Researcher: The target is a GIY-YIG nuclease family protein from Bacteroidota: MLSLSAFFFIGIVKYYLYILYSKSLNRYYVGHTKNLSDRLSKHLANHSGFTGKAKDWILVYSEDYPTKQDAYRRERQLKSWKSRLKIEDLIEH

The starting nanobody, numbered sequentially along its chain, is: QVQLVESGGGLVQAGGSLRLSCAASGSISNFVRMGWYRQAPGKQRELVAAIYSNGYIKYADSVKGRFTLSRDNAKNTVYLQMNSLKPEDTAVYYCNVLLGRNYWGQGTQVTVSS

Computed backbone of the complex, before any changes:
């Protein structure tokens, strides 16, 4: 018999592919995370790396996945496009 | 699971106004984006207006100054006020919520006669 904690954990664990946009940089950032709100807060607080170059990042897209591997595979796929137009088409359509 | 119900579509003369409503059932507190798309016959579906979780609102260039998106958080409802309607605004209007995936309403017809 699964404990209540184990059942609850199994039933709500999701991983996310996400895309941020910065108007000041006119740039997109693609990542994956288990917790969107926590990760966005870290990007806005971080003063180093690519996302540390702006303070106006907003979340403009996400996809949920049952495993981290799936979300990471999707992130790599999007980064492999090397195409702003394909990213914009995904976000808007 | 999120379900979206549109209302407020109909037939209106050019220059008139309509107000579309979209009520969401289920939890949308973690939404990424919500708003309205439209699709005219033979055309691709296009974004009309959207609000992001940080409150930023984006409008299609073709509707700026004529359409206003608003939200009532207490009712899980988003509204599209459409003023100065033109025949080219004729389309099926779809409510959309992006929350890990896209959720769509069934659509409501807006027809603008000259």
């Amino acid at each position: 018999m699964l404990s209540l904690s184990a059942f609850f954990f199994i039933g709500i664990v999701k991983y996310y592919l996400y895309i941020l946009y910065s108007k000041s940089l006119n740039r997109y950032y693609v990542g994956h995370t288990k917790n969107l709100s926590d990760r966005l807060s870290k990007h806005l607080a971080n003063h180093s790396g690519f996302t540390g170059k702006a303070k106006d990042w907003i979340l403009v897209y996400s996809e949920d996945y049952p495993t981290k591997q799936d979300a990471y595979r999707r992130e790599r796929q999007l980064k492999s496009w090397k195409s702003r137009l394909k990213i914009e088409d995904l976000i808007e359509h | 699971q999120v379900q979206l119900v549109e209302s407020g579509g109909g037939l209106v003369q050019a220059g008139g106004s309509l107000r579309l409503s979209c009520a969401a059932s289920g939890s949308i507190s973690n939404f990424v984006r919500m708003g309205w798309y439209r699709q005219a016959p033979g055309k691709q579906r296009e974004l009309v207006a959207a609000i992001y979780s940080n409150g930023y609102i984006k409008y299609a260039d073709s509707v700026k100054g004529r359409f206003t998106l608003s939200r009532d958080n207490a009712k899980n409802t988003v509204y599209l006020q459409m003023n100065s309607l033109k025949p080219e605004d004729t389309a099926v209007y779809y409510c959309n919520v992006l929350l890990g995936r896209n959720y769509w309403g069934q659509g409501t017809q807006v027809t603008v006669s000259s």

Modeller: All structures and changes in binding here are computed, with no measurement to confirm them.

Researcher: The first step is F31L, at a CDR1 position with no steady target contact. What happens?

Modeller: It ranks better and becomes the incumbent. L31 has no steady contact either, though the binder's R101 now rests against target D64. Any benefit may be indirect.

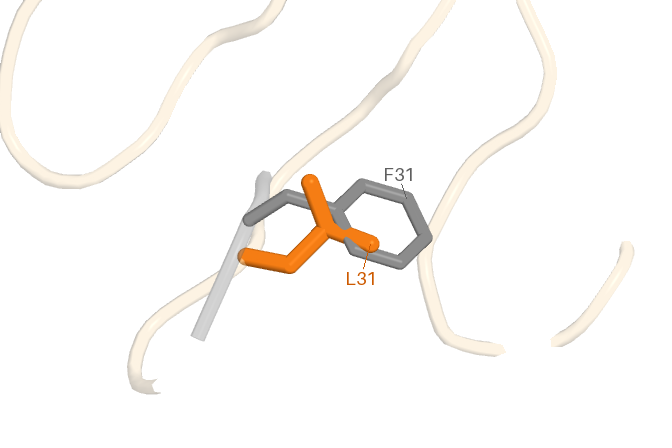
F31L, with no target residue near enough to draw; close-ups show old side chains in gray, new ones in orange and target residues in blue. Only one of the repeated predictions is pictured each time, with dashes for its possible hydrogen bonds; the discussion ignores those that don't recur across predictions.

Researcher: What about N30L+Y52D+R101K? N30 grazes target Y16 and L36, Y52 in CDR2 lies against target V60, and R101 in CDR3 meets target D64.

Modeller: Predicted affinity falls sharply, and no reliable pose emerges. Putting a carboxylate beside hydrophobic V60 could be costly, but the three effects cannot be separated.

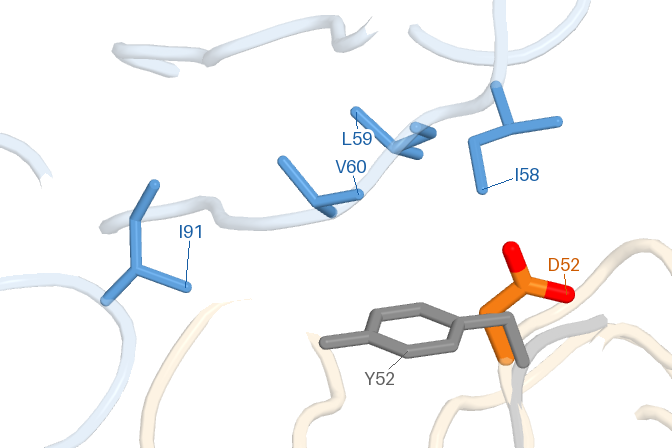
Y52D, overlaid on the earlier pose beside target I58, L59, V60 and I91.

Researcher: And R101I alone, changing that contact with target D64?

Modeller: It is a poorer predicted binder. Isoleucine still reaches D64, but binder G100 loses a hydrogen bond to target S62, and binder L47 leaves target E92. An acidic neighbour probably suits arginine better than a hydrocarbon.

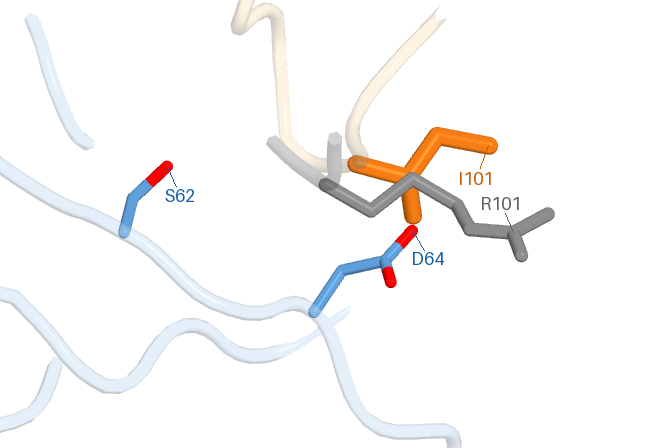
R101I with target S62 and D64.

Researcher: N54D+L98Y+R101Y replaces residues touching target I58, Y61 and D64, respectively. How does it fare?

Modeller: It ranks far worse and cannot be placed with confidence. Charge beside I58 or crowding from two new rings in CDR3 might contribute.

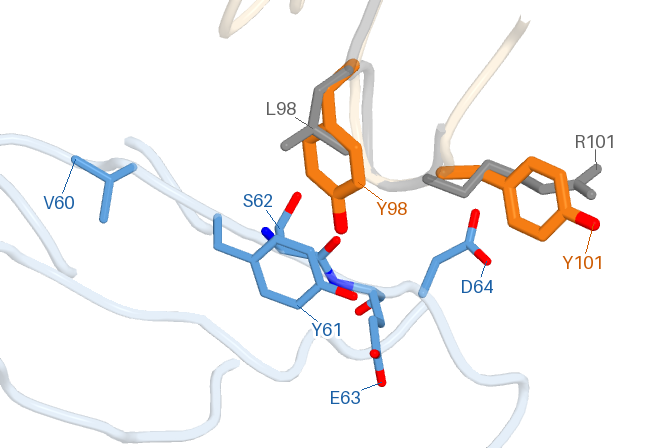
L98Y+R101Y, overlaid on the earlier pose along target V60 to D64.

Researcher: Next is V32I+R33E+N102G. In CDR1, V32 contacts target L59 and V60, and R33 hydrogen-bonds to the target backbone at V60 and I91. N102 in CDR3 brushes target Y61.

Modeller: By the model, this is much less likely to bind, with no dependable pose. Glutamate cannot donate arginine's hydrogen bonds, a plausible cause, though the other mutations may matter too.

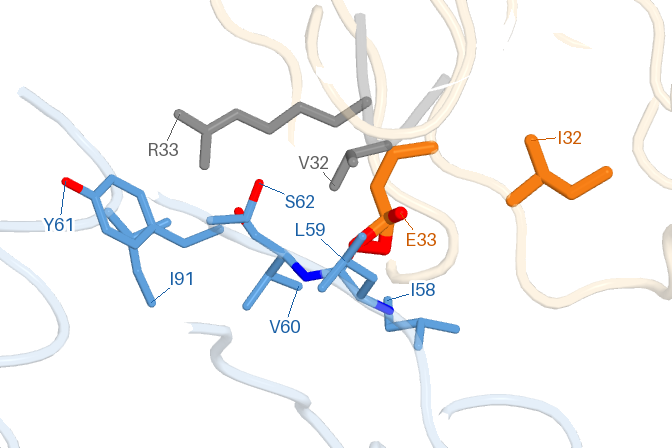
V32I+R33E near target I58 to S62 and I91.

Researcher: What does N102V do by itself, given that faint contact with target Y61?

Modeller: It is expected to hurt greatly, and the pose becomes uncertain. So small a contact does not explain this; asparagine may help shape CDR3.

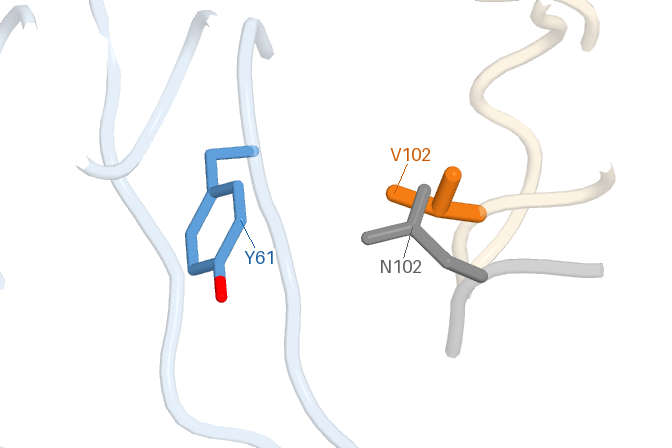
N102V beside target Y61.

Researcher: L98 in CDR3 sits against target Y61. What follows from L98Q?

Modeller: Predicted affinity rises, and the mutation is kept. Glutamine preserves the Y61 contact and adds a hydrogen bond to the backbone of target S62, which probably helps. The pose also shifts. Binder L31 now meets target L36 and S37, while binder R101 approaches the like-charged target K14. Binder V32 leaves target L59 and V60, and binder R33 loses its bond to V60.

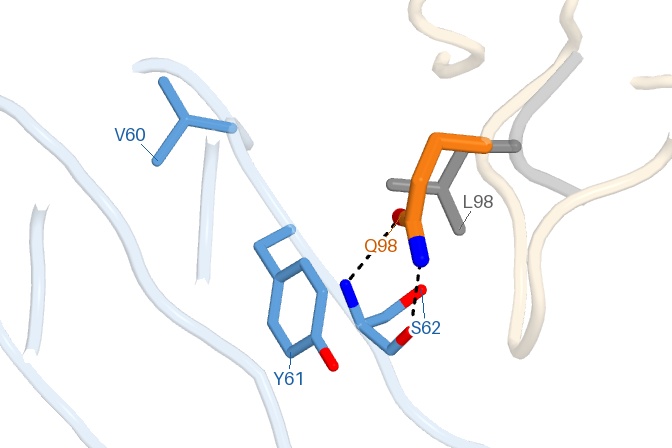
L98Q with target V60, Y61 and S62.

Researcher: How about M34V, at a CDR1 residue with no lasting target contact?

Modeller: That ranks worse than the incumbent. The pose moves, returning binder V32 to target L59 through Y61, but pulling binder L31 off target L36 and S37, and binder L47 off target E92. Methionine may support the loop from within.

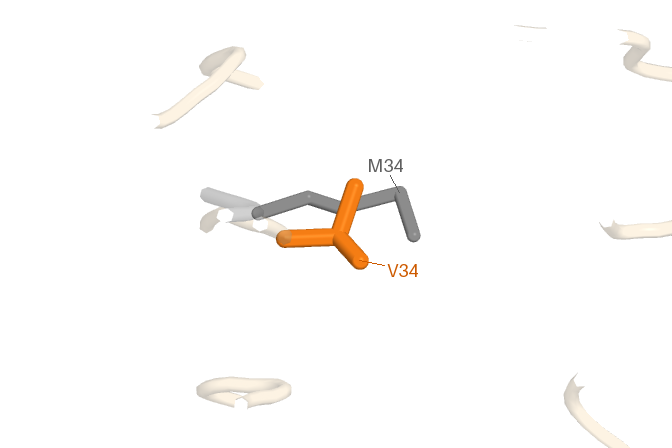
M34V, with no target residue close enough to show.

Researcher: V32A+G55D+Y56H changes one CDR1 and two CDR2 residues, none consistently touching the target. What is the result?

Modeller: It is a better predicted binder, and all three carry forward. The new residues make no steady contacts either, but binder R33 regains its bond to target V60, and binder G100 gains a backbone-to-backbone hydrogen bond with target S62. The loops may settle more favorably, though no single mutation can take credit.

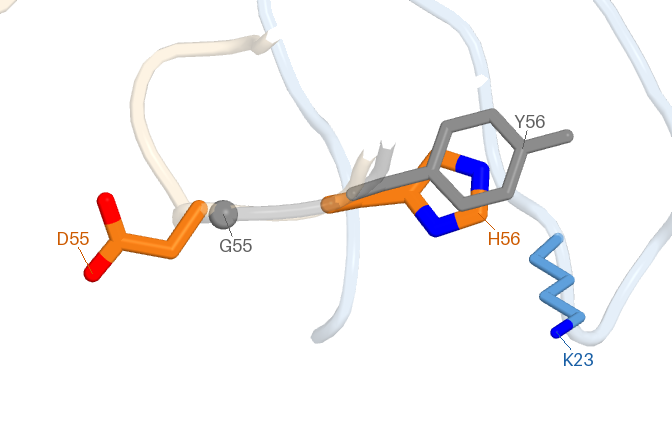
G55D+Y56H with target K23.

Researcher: Then comes Y52M+S53T+G100L. Y52 covers target I58 and V60, S53 skims target I58 and L59, and G100 in CDR3 pairs its backbone with target S62 and D64.

Modeller: Predicted affinity drops steeply, leaving no trustworthy pose. Leucine may obstruct the backbone pairing, although losing the aromatic ring could also matter.

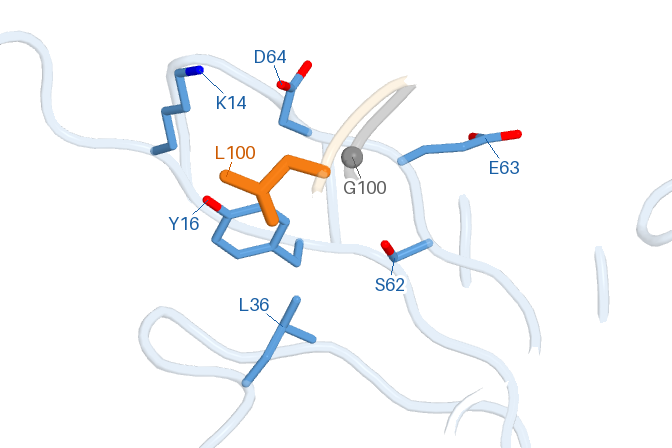
G100L, overlaid on the earlier pose near target K14, Y16, L36 and S62 to D64.

Researcher: And G100T alone, at that pairing with target S62 and D64?

Modeller: It ranks far worse, with no convincing placement. Glycine probably allows a close approach or backbone shape that threonine cannot match.

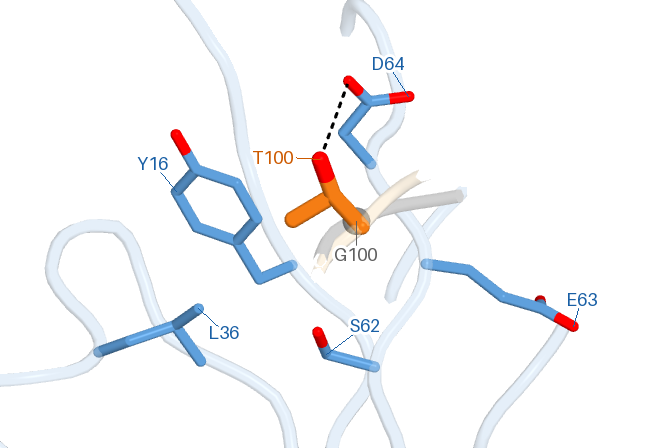
G100T among target Y16, L36 and S62 to D64.

Researcher: R101 now forms a salt bridge with target D64 while lying near the positive target K14. What does R101Y do?

Modeller: It is expected to hurt. Tyrosine only grazes target S62, and the salt bridge is gone, though binder L99 gains contact with target L36. Attraction to D64 seems to outweigh repulsion from K14.

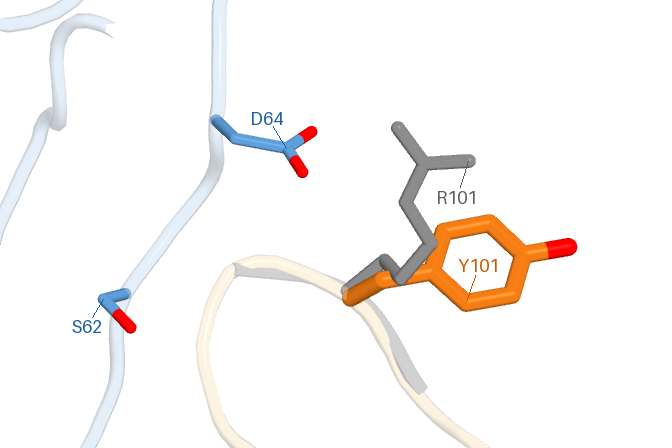
R101Y with target S62 and D64.

Researcher: What of L31N, where leucine nestles against target L36 and S37?

Modeller: The model makes binding much less likely and finds no clear pose. Asparagine is similar in size but polar, so this patch of helix probably prefers a hydrophobic partner.

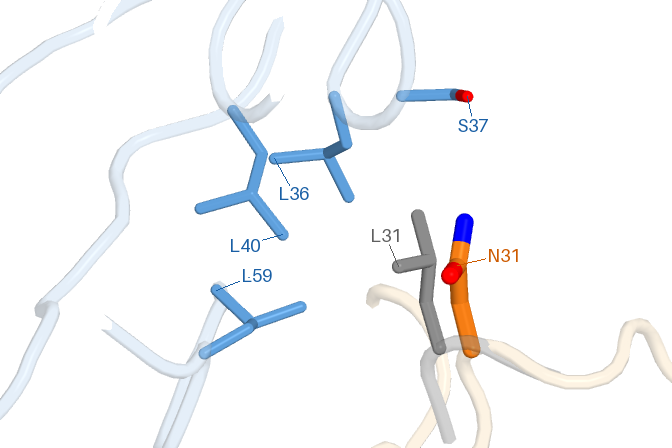
L31N, overlaid on the earlier pose by target L36, S37, L40 and L59.

Researcher: G100N again replaces the glycine bonded to target S62 and D64. How does it compare?

Modeller: It is a far poorer predicted binder, without a settled pose. Asparagine lacks threonine's beta branch, so the shared result suggests little tolerance for a side chain here.

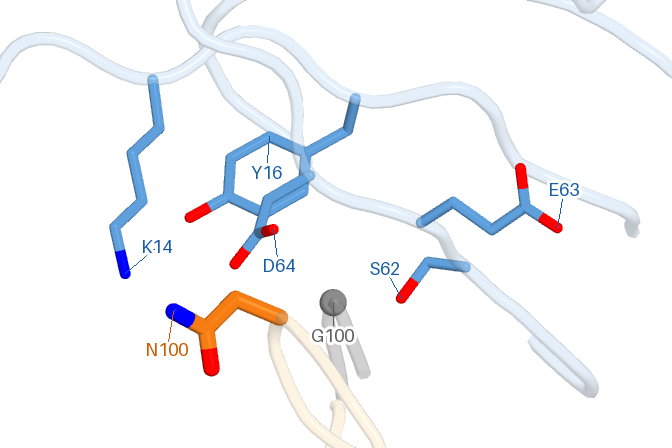
G100N, overlaid on the earlier pose near target K14, Y16 and S62 to D64.

Researcher: Q98 touches target Y61 and bonds to the backbone of target S62. What happens with Q98K?

Modeller: Predicted affinity falls a long way, although lysine keeps both contacts. Binder H56 and L99 gain contacts with target I58 and L36, respectively. However, binder R33 loses its bond to target V60, binder G100 its backbone pairing with S62, and binder Y37 its packing against target E92. The longer, charged side chain may unsettle the wider interface.

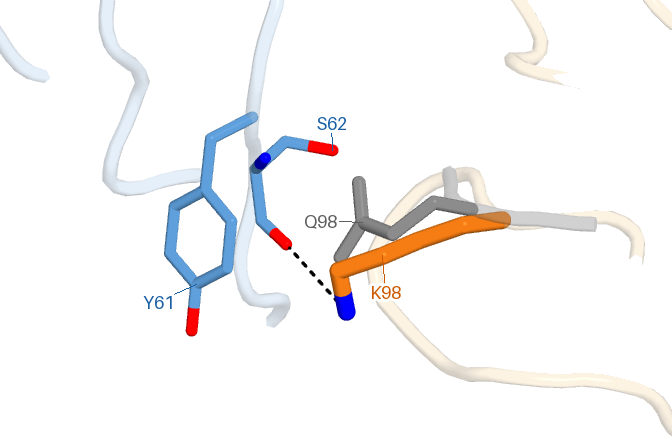
Q98K beside target Y61 and S62.

Researcher: And R33D, replacing the arginine bonded to the target backbone at V60 and I91?

Modeller: It ranks far below the incumbent, and its pose is unresolved. Aspartate is short and cannot donate hydrogen bonds to backbone carbonyls, which likely accounts for the loss.

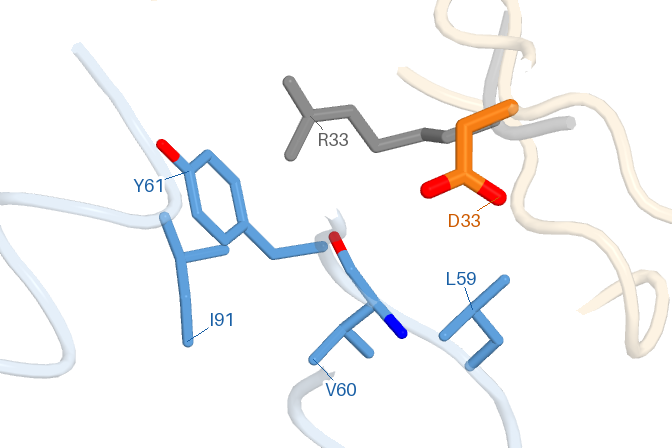
R33D, overlaid on the earlier pose by target L59, V60, Y61 and I91.

Researcher: L31D+Y52V+Q98V alters all three CDRs, at contacts with target L36 and S37, I58 and V60, and Y61 and S62, respectively. What is predicted?

Modeller: It is expected to hurt badly, and no credible pose results. Charge beside L36, reduced packing on V60 and loss of glutamine's hydrogen bond are all possible causes.

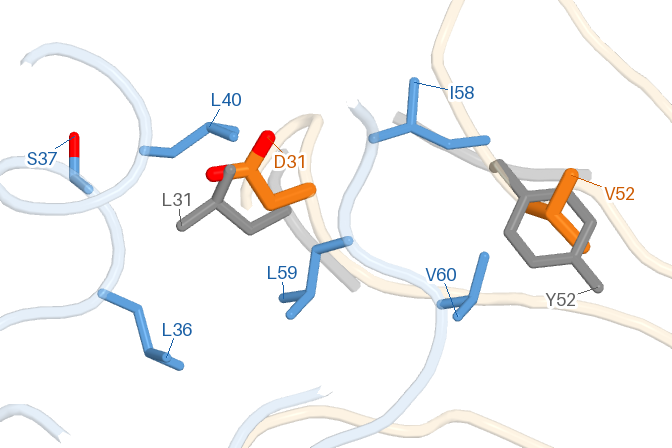
L31D+Y52V, overlaid on the earlier pose near target L36, S37, L40 and I58 to V60.

Researcher: L31F restores the original residue where leucine meets target L36 and S37. How does that rank?

Modeller: It ranks worse. Phenylalanine leaves those residues and only brushes target L59. Binder N30 takes up L36, and binder A32 meets target L59 and V60, but the same three contacts lost with Q98K disappear. The ring probably fits this spot less well than leucine.

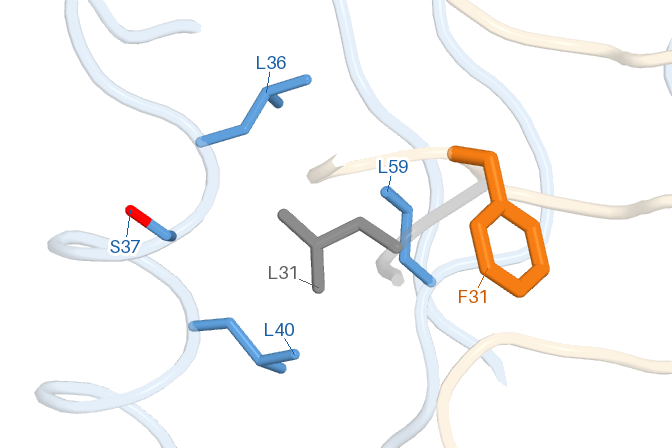
L31F with target L36, S37, L40 and L59.

Researcher: Which design is best overall?

Modeller: The one carrying F31L+V32A+G55D+Y56H+L98Q ranks far better than the start and has a confidently predicted interface: QVQLVESGGGLVQAGGSLRLSCAASGSISNLARMGWYRQAPGKQRELVAAIYSNDHIKYADSVKGRFTLSRDNAKNTVYLQMNSLKPEDTAVYYCNVQLGRNYWGQGTQVTVSS

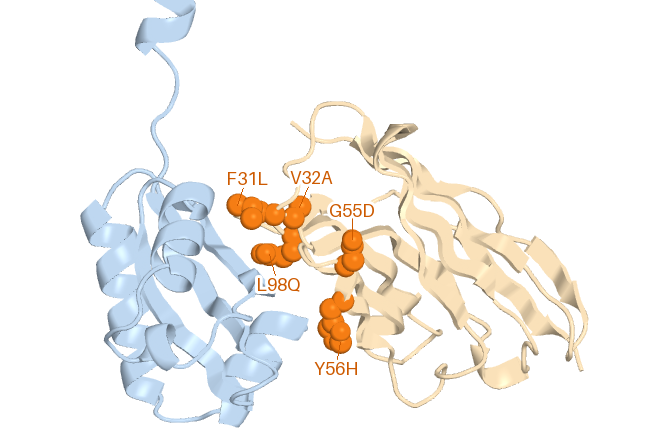
The final complex, with the target pale blue, the binder pale orange and side chains that differ from the start as orange spheres.

Researcher: What does this target want from a binder?

Modeller: The predictions favor hydrogen bonds to the backbone of its strand from V60 to D64, with packing alongside. On the binder, that means arginine at 33 to reach target V60 and I91, neutral glutamine at 98 for target Y61 and S62, and glycine at 100 for backbone pairing. Arginine at 101 complements target D64, and leucine at 31 suits the target helix at L36 and S37.

Binder Y52 and N54 cover target I58, with Y52 also on V60, while binder Y37, L47 and K58 surround target E92, though no step isolates their contributions.

In the binder, the predictions argue against a side chain at 100, an acid at 33, lysine at 98, a polar or aromatic residue at 31, and losing the charge at 101. They also favor keeping M34 and N102, where valine is expected to hurt despite little direct contact with the target.